Mutating a minibinder against 7,8-dihydroneopterin aldolase

The target was 7,8-dihydroneopterin aldolase from a Chthoniobacterales bacterium.

Target sequence: MSHPAEIGDAIHIQDLELAGRVGVPDEERAKPQRLTLSITIWPSGGFRQLDDELGKTVNYAEVCREVKHFVSGRTDRLIETLAEEIAAELLRRFPIAQVRLELRKFVLPDAKHVAVRITRPPAKK

Starting binder sequence: GFLSREEYYEKIKAFGLEDYYDEVVAKAEAKGASEEEILELLDYAMTPPGKPDAPISANEAEQNLRLLLFLFREHEDEDDLSGVFDVLRR

Computed backbone of the complex, before any changes:
Amino acid sequence: MSHPAEIGDAIHIQDLELAGRVGVPDEERAKPQRLTLSITIWPSGGFRQLDDELGKTVNYAEVCREVKHFVSGRTDRLIETLAEEIAAELLRRFPIAQVRLELRKFVLPDAKHVAVRITRPPAKK
Amino acid sequence: GFLSREEYYEKIKAFGLEDYYDEVVAKAEAKGASEEEILELLDYAMTPPGKPDAPISANEAEQNLRLLLFLFREHEDEDDLSGVFDVLRR
């Protein structure tokens, strides 16, 4: 039996604002666009044995700073690619068993947004 | 060239976004923006991403104005617009 590892103790960050240079046309990447990112993190250790120690969990303020920094240095064509690379960077930098991302782009005139959603179960080390 | 400030205002007001216009202008003026810098921000707000000659939609304008306000928040401790324009110009 196989289930997404979207069960258990998690930290959720809703609608983190980002300035991203993304898009297939060069002109679209030349200037930043507003993106939003929702992030769900399943820390490797869960919450039961933290002993109220920040060092035993994932620091969500640092996650937000790392994502903003990481996105500011990129010019991906596809938001699918950007989402993949954000997930990979978070799994590399933090003790995360699993991460779920929803990355939103607001360029469609007749829709509120387009979003990509990915879940990355145990990072391949 | 840029439109006048009044022309940008009327376009933004036509979308019902005048509160965003007011906040962007106020924040820019608080950082000592020149008129040309203010017009550059408003031109950004009214330019659809990747389609500079196409008509902008209300959603695109709102999201551009919200990005500007986000950049002002990210640079709120700076006395000028250099941080904001570093993001917008490259």
């Amino acid at each position: 039996m196989s289930h997404p590892a979207e069960i258990g103790d998690a930290i959720h960050i809703q609608d983190l604002e980002l300035a991203g240079r993304v898009g297939v046309p060069d002109e679209e990447r030349a200037k930043p666009q507003r993106l939003t990112l929702s992030i769900t993190i399943w820390p490797s250790g869960g919450f039961r044995q933290l002993d109220d120690e920040l060092g035993k969990t994932v620091n969500y303020a640092e996650v937000c700073r790392e994502v903003k920094h990481f996105v500011s240095g990129r010019t991906d064509r596809l938001i699918e690619t950007l989402a993949e690379e954000i997930a990979a960077e978070l799994l590399r930098r933090f003790p995360i068993a699993q991460v779920r991302l929803e990355l939103r782009k607001f360029v469609l005139p007749d829709a509120k947004h387009v979003a990509v959603r990915i879940t990355r179960p145990p990072a391949k080390k | 060239g840029f439109l006048s400030r009044e022309e940008y205002y009327e376009k933004i007001k036509a979308f019902g976004l005048e509160d965003y216009y007011d906040e962007v202008v106020a924040k820019a003026e608080a950082k000592g923006a020149s008129e040309e810098e203010i017009l550059e921000l408003l031109d950004y707000a009214m330019t659809p991403p990747g389609k500079p000659d196409a008509p902008i939609s209300a959603n695109e304008a709102e999201q551009n104005l919200r990005l500007l306000l986000f950049l002002f928040r990210e640079h709120e401790d700076e006395d000028d617009l250099s941080g904001v324009f570093d993001v917008l110009r490259r």

All structures and binding outcomes described here were predicted from models of the target and binder together, and none was measured.

The first mutant combined Q63L in the binder's helix 4 with L88Y in helix 5, and it scored far below the starting design. Q63 had hydrogen bonded to the target's R34 and rested against its F106, while L88 had only grazed the target. Leucine cannot make that hydrogen bond, and tyrosine needs more room, but the mutant could not be placed reliably enough to test either explanation.

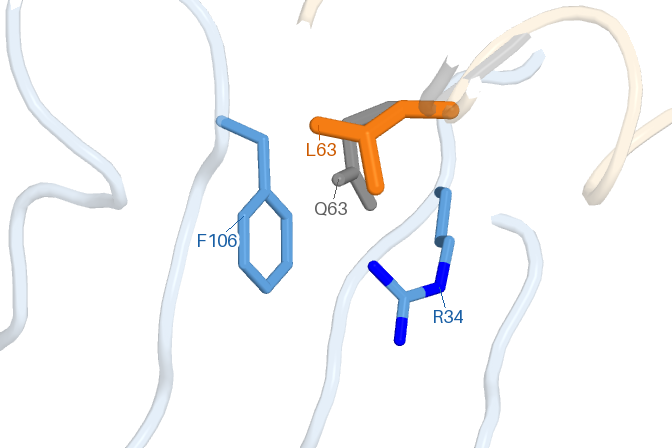
Q63L beside the target's R34 and F106, with the old side chain in gray, the new one in orange and target residues in blue. These views use one predicted model apiece and draw its polar contacts as dashes; the description keeps to bonds found in a majority of the models.

R66K and R73F, both in helix 4, were together disfavored by the calculation, and the starting design remained the running best. K66 behaved much like the arginine, lying against the target's R34 despite their shared positive charge. F73 gave up a salt bridge to the target's E17 and found no lasting contact in return, which made it the likelier cause.

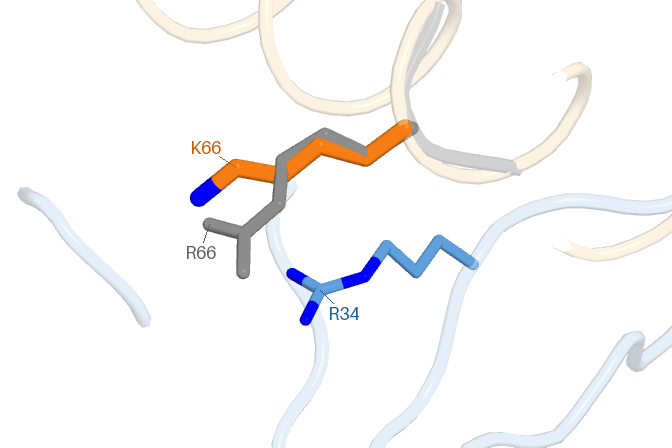
R66K near the target's R34.

The helix 4 mutations Q63N, R66Q and L71R were predicted to destabilize the complex greatly. The binder adopted a different pose, in which N63 and Q66 left the target's R34 and hydrogen bonded to the backbone of its A19 and P32, respectively. R71 formed a salt bridge with the target's E17, where leucine had only brushed A19. These new polar contacts apparently did not make up for the original arrangement.

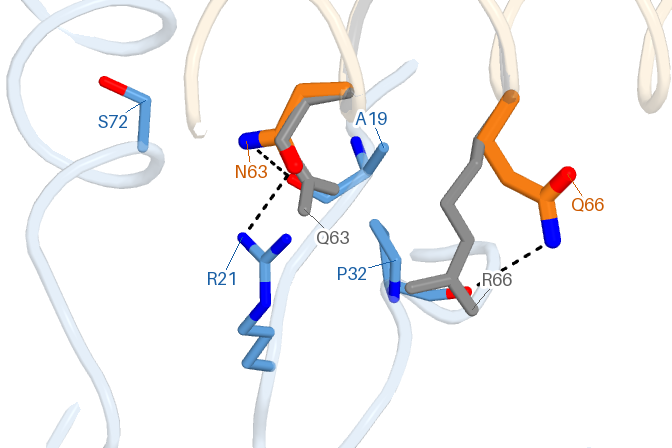
Q63N and R66Q with the target's A19, R21, P32 and S72, the old binder laid onto the new pose.

With Y44H in helix 3 and F70H in helix 4, the binder scored below the running best. H44 still lay against the target's K31 but lacked the tyrosine's hydrogen bond to the P32 backbone. F70 had covered the target's strand residues E17 and L18, whereas H70 reached only E17. A smaller, more polar ring may have covered this strand less well.

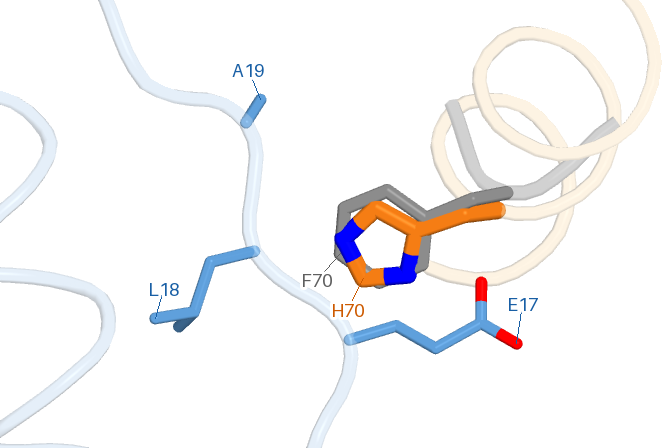
F70H beside the target's E17, L18 and A19.

A mutant carrying Y44H, G50N and F70A was strongly disfavored by the calculation. In the loop after helix 3, N50 gained contact with the target's E28 and V107, but neighboring P49 lost contact with the target's Q33. H44 again touched only K31, and A70 only E17. The salt bridge from the binder's R73 to E17 also disappeared, suggesting that the large ring at position 70 had helped seat that part of the helix.

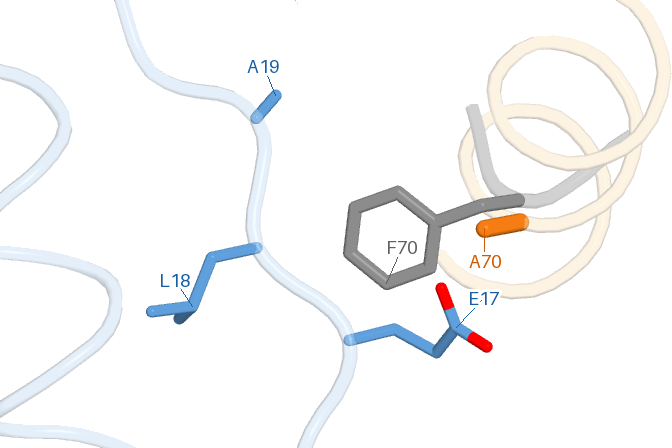
F70A beside the target's E17, L18 and A19.

Pairing N59F with F70S in helix 4 gave a mutant that scored below the running best. N59 had hydrogen bonded to the backbone of the target's loop residues A111 and K112. Phenylalanine, which has no polar side-chain atoms, could only lean on F106 and K112. S70 lost the target's L18, and the binder's P49, S57 and R73 lost their respective contacts with V107, P109 and E17.

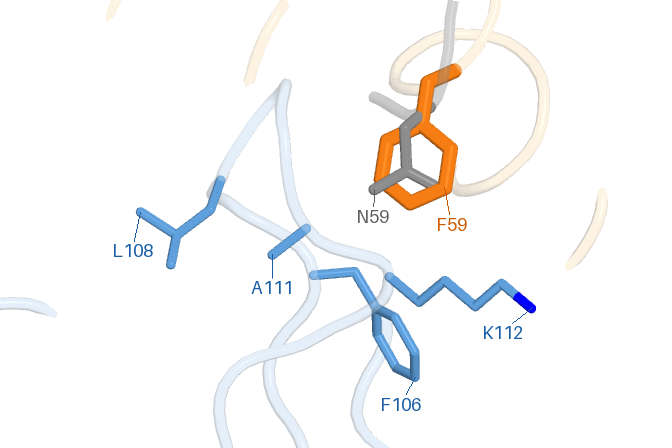
N59F among the target's F106, L108, A111 and K112.

E74Y in helix 4 and R89H in helix 5 were predicted to destabilize the complex severely, and no dependable pose emerged. E74 had formed a salt bridge with the target's K68, whereas R89 had scarcely reached its R21. Removing the acidic partner of K68 was a plausible cause, though the two mutations were not separated.

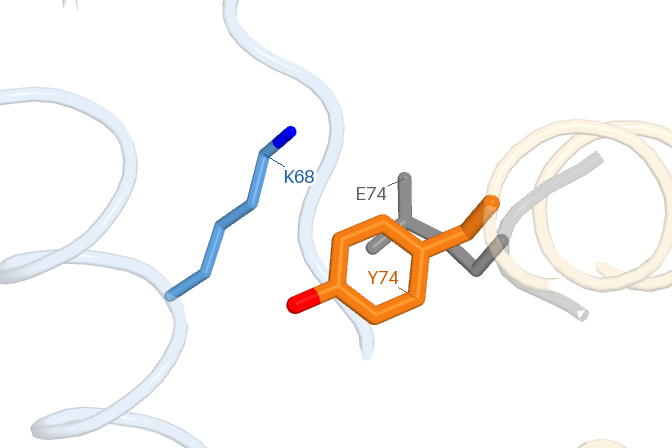
E74Y near the target's K68.

The mutant with L67I and L71Y, both in helix 4, scored far below the running best. L67 had occupied the middle of the interface, against the target's A19, P32, Q33 and R34, and L71 had sat just at the edge of A19. Isoleucine branches closer to the backbone than leucine, and tyrosine is much larger. Either might have spoiled the fit, but the modeled placement was too uncertain to tell.

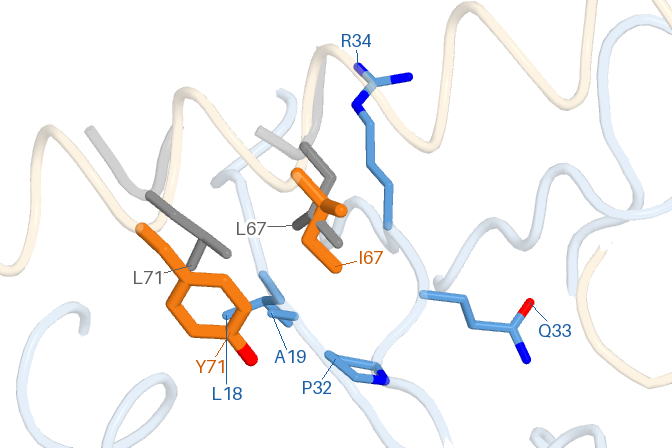
L67I and L71Y with the target's L18, A19, P32, Q33 and R34.

The calculation strongly disfavored G50M, E74L and L88V in combination, and the binder again found no reliable position. The loop residue G50 had only skimmed the target's E27 and E28, and L88 had likewise contributed little contact. Leucine at position 74, like tyrosine before it, removed the charge that paired with the target's K68, so the two results had a possible cause in common.

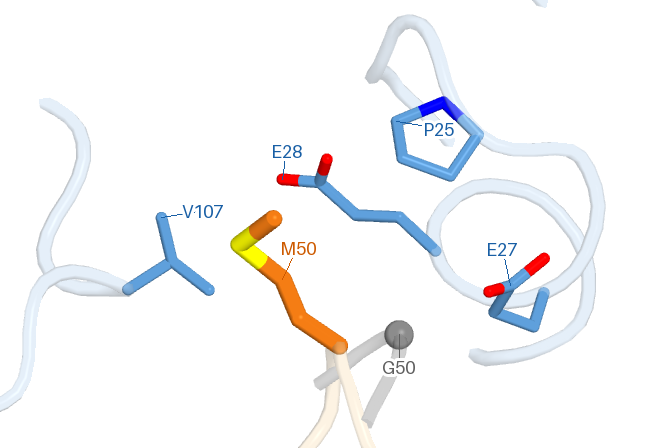
G50M near the target's P25, E27, E28 and V107.

P55E, Q63N and V87F together scored above the running best, and all were carried forward. Loop position 55 made no sustained contact with either side chain. N63 kept the hydrogen bond to the target's R34 and the contact with F106, and now also rested against R34. In helix 5, F87 retained valine's backbone hydrogen bond to the target's R21 and its contact with P32, while extending to A19. Nearby, the binder's N59 exchanged the target's K112 for L108 as a backbone partner. Fuller coverage of the nonpolar A19 and P32 may have helped, although no mutation was isolated. Q63N had also appeared in a strongly disfavored mutant, so its companions evidently mattered.

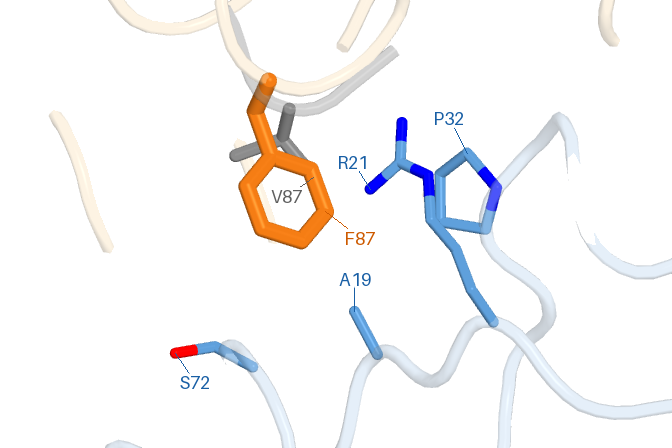
V87F with the target's A19, R21, P32 and S72.

Adding Y44F and E78D was predicted to stabilize the complex, and this mutant became the running best. Without the hydroxyl, F44 traded a hydrogen bond to the target's P32 backbone for nonpolar contact with that proline, so the bond was dispensable here. Loop position 78 stayed clear of the target before and after. The binder's N59 also regained its hydrogen bond to the K112 backbone. A ring lying against proline is a favorable pairing and may have accounted for part of the gain.

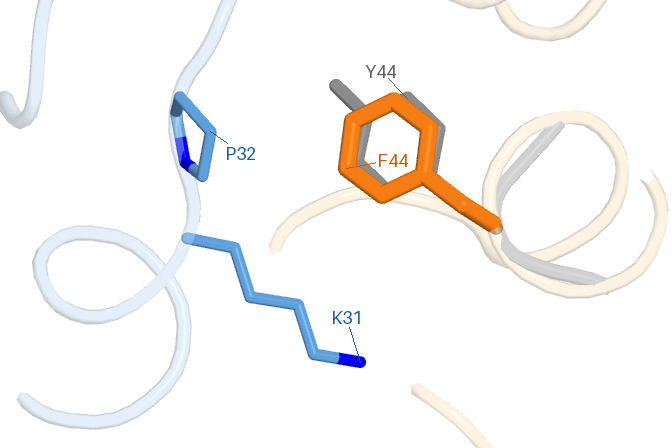
Y44F beside the target's K31 and P32.

The mutations F44E, L67I and F70E were heavily disfavored by the calculation. E44 and E70 formed salt bridges with the target's K31 and K68, respectively, but at a cost in packing. Both E44 and I67 lost contact with the target's P32, and E70 gave up the phenylalanine's spread across E17, L18 and A19. The binder's R73 came near the like-charged K68, and its N59 lost bonds to L108 and A111. Exposed charge pairs seemed a poor substitute for close nonpolar contact.

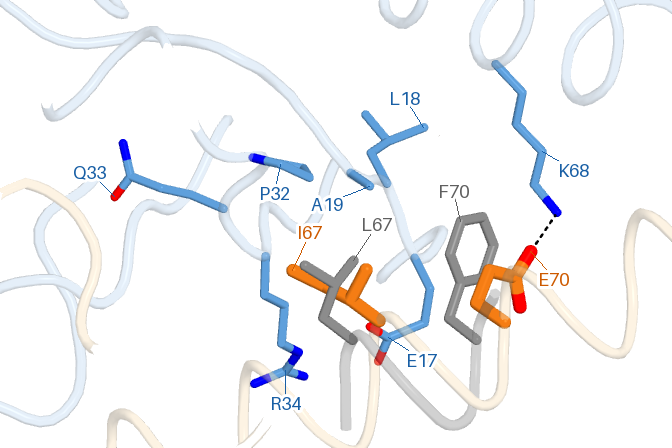
L67I and F70E with the target's E17, L18, A19, P32, Q33, R34 and K68.

Combining F44Y, N59D and R90H produced a mutant that scored far below the running best. Y44 recovered its earlier contacts. At the binder's C terminus, H90 relieved a like-charge approach to the target's R21 but lost a hydrogen bond to the S72 backbone. D59 made a salt bridge with the target's K112 in place of hydrogen bonds to the backbone of L108, A111 and K112, and the binder's S57 lost contact with P109. Aspartate resembles asparagine in shape but cannot donate a hydrogen bond from its side chain, which probably suited this loop poorly.

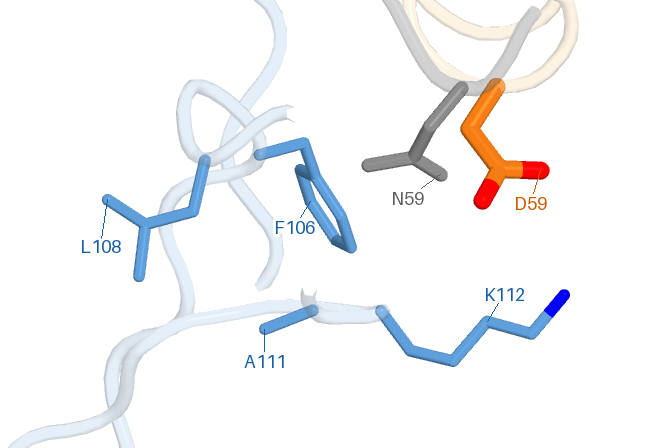
N59D among the target's F106, L108, A111 and K112.

N59E, F87V and L88I were predicted to destabilize the complex substantially. E59 hardly reached the target's K112 and made none of asparagine's backbone bonds, and S57 again parted from the target's P109. In helix 5, V87 withdrew from the target's A19, and I88 lacked the backbone hydrogen bond to R21 that L88 made in the running best. Contacts had thus thinned in separate regions, and the loss could not be assigned to one mutation.

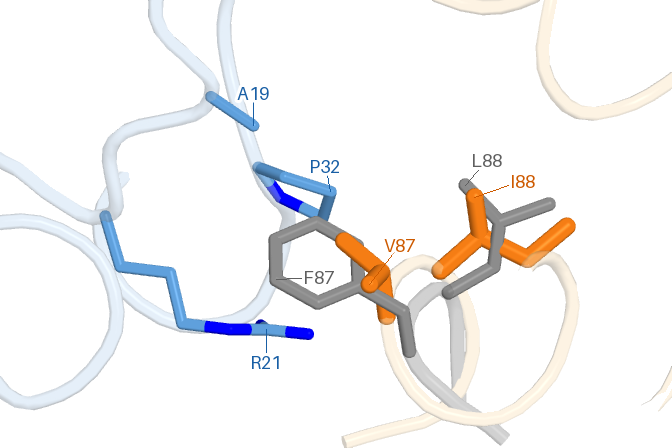
F87V and L88I with the target's A19, R21 and P32.

The helix 4 pair F70K and L71I scored far below the running best. K70 still lay along the target's E17 and L18 but no longer touched A19 or K68, and I71 lost leucine's faint contact with A19. The binder also lost the salt bridge from E74 to K68 and the backbone bond from L88 to R21. A positive charge so near the target's K68 may have disturbed the pairing with E74.

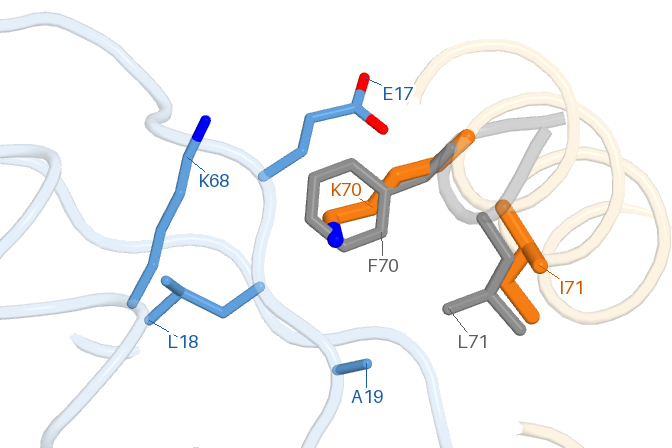
F70K and L71I with the target's E17, L18, A19 and K68.

R66T, L88W and R89E were together strongly disfavored by the calculation, which gave no trustworthy pose. Threonine removed a like charge near the target's R34, but also the long side chain that had lain against it. In helix 5, tryptophan added bulk and glutamate reversed a charge near the target's R21. With no reliable contacts to compare, the cause remained open.

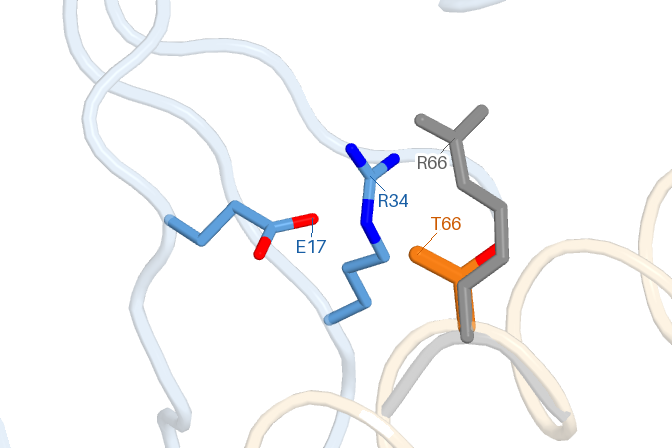
R66T with the target's E17 and R34, the mutant laid onto the earlier design's pose.

The mutant with P49Y and F72I scored above the running best, and both mutations were kept. Position 72 in helix 4 had no persistent target contact in either form. In the loop, P49 had touched the target's Q33 and V107. Y49 preserved these contacts, extended to E28, K31 and P32, and hydrogen bonded to the P32 backbone. The binder's T47 also gained contact with K31, and N59 added a bond to the F106 backbone. Tyrosine's broad ring and polar tip offered the likelier explanation, although P49Y was not tested alone.

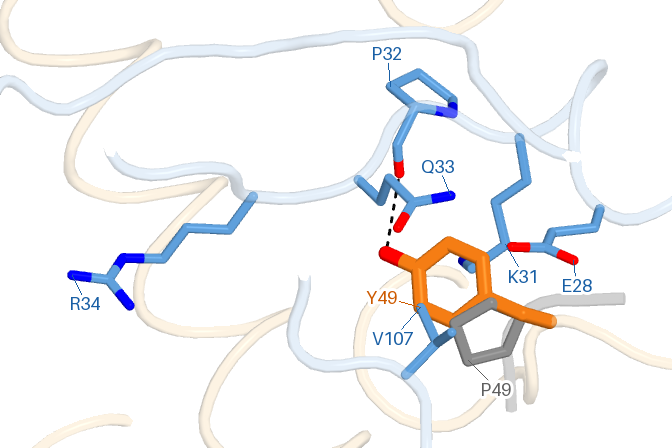
P49Y among the target's E28, K31, P32, Q33, R34 and V107.

This mutant was the best overall. It carried Y44F, P49Y, P55E, Q63N, F72I, E78D and V87F, had a confidently modeled interface, and scored far above the starting design.

Final binder sequence: GFLSREEYYEKIKAFGLEDYYDEVVAKAEAKGASEEEILELLDFAMTPYGKPDAEISANEAENNLRLLLFLIREHEDDDDLSGVFDFLRR

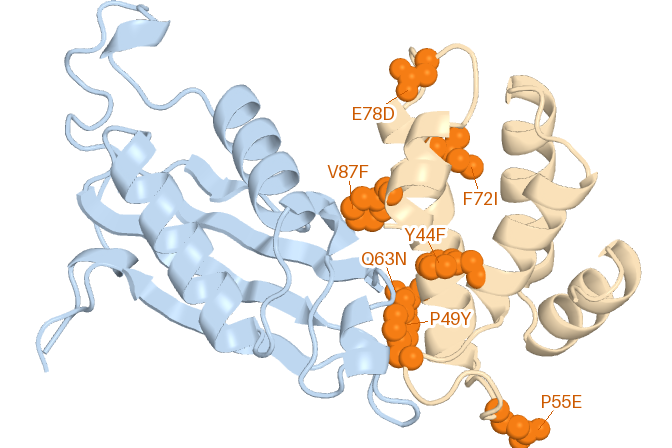
The final complex, with the target in pale blue, the binder in pale orange and side chains that differ from the start as orange spheres.

Because the mutations came in groups, the preferences at single positions remained inferences. The predictions favored large, mostly nonpolar side chains around the target's A19 and P32, supplied by the binder's F44, Y49, L67 and F87, with F70 covering the strand from E17 to A19. They favored neutral amides at two sites: N59 for the backbone of the target's loop from F106 to K112, and N63 for R34. At the edge of the interface, they favored keeping R73 opposite the target's E17 and E74 opposite its K68.

The calculation disfavored mutants that put an acid or an aromatic ring at binder position 59, made position 70 smaller or charged, or removed the charge at 73 or 74. Every mutant that altered R66, L67, L71 or L88 also scored below the running best, even though L71 and L88 had little side-chain contact with the target. Overall, the predictions favored extending aromatic coverage while preserving hydrogen bonds to the target's loop, and disfavored trading either for a new salt bridge.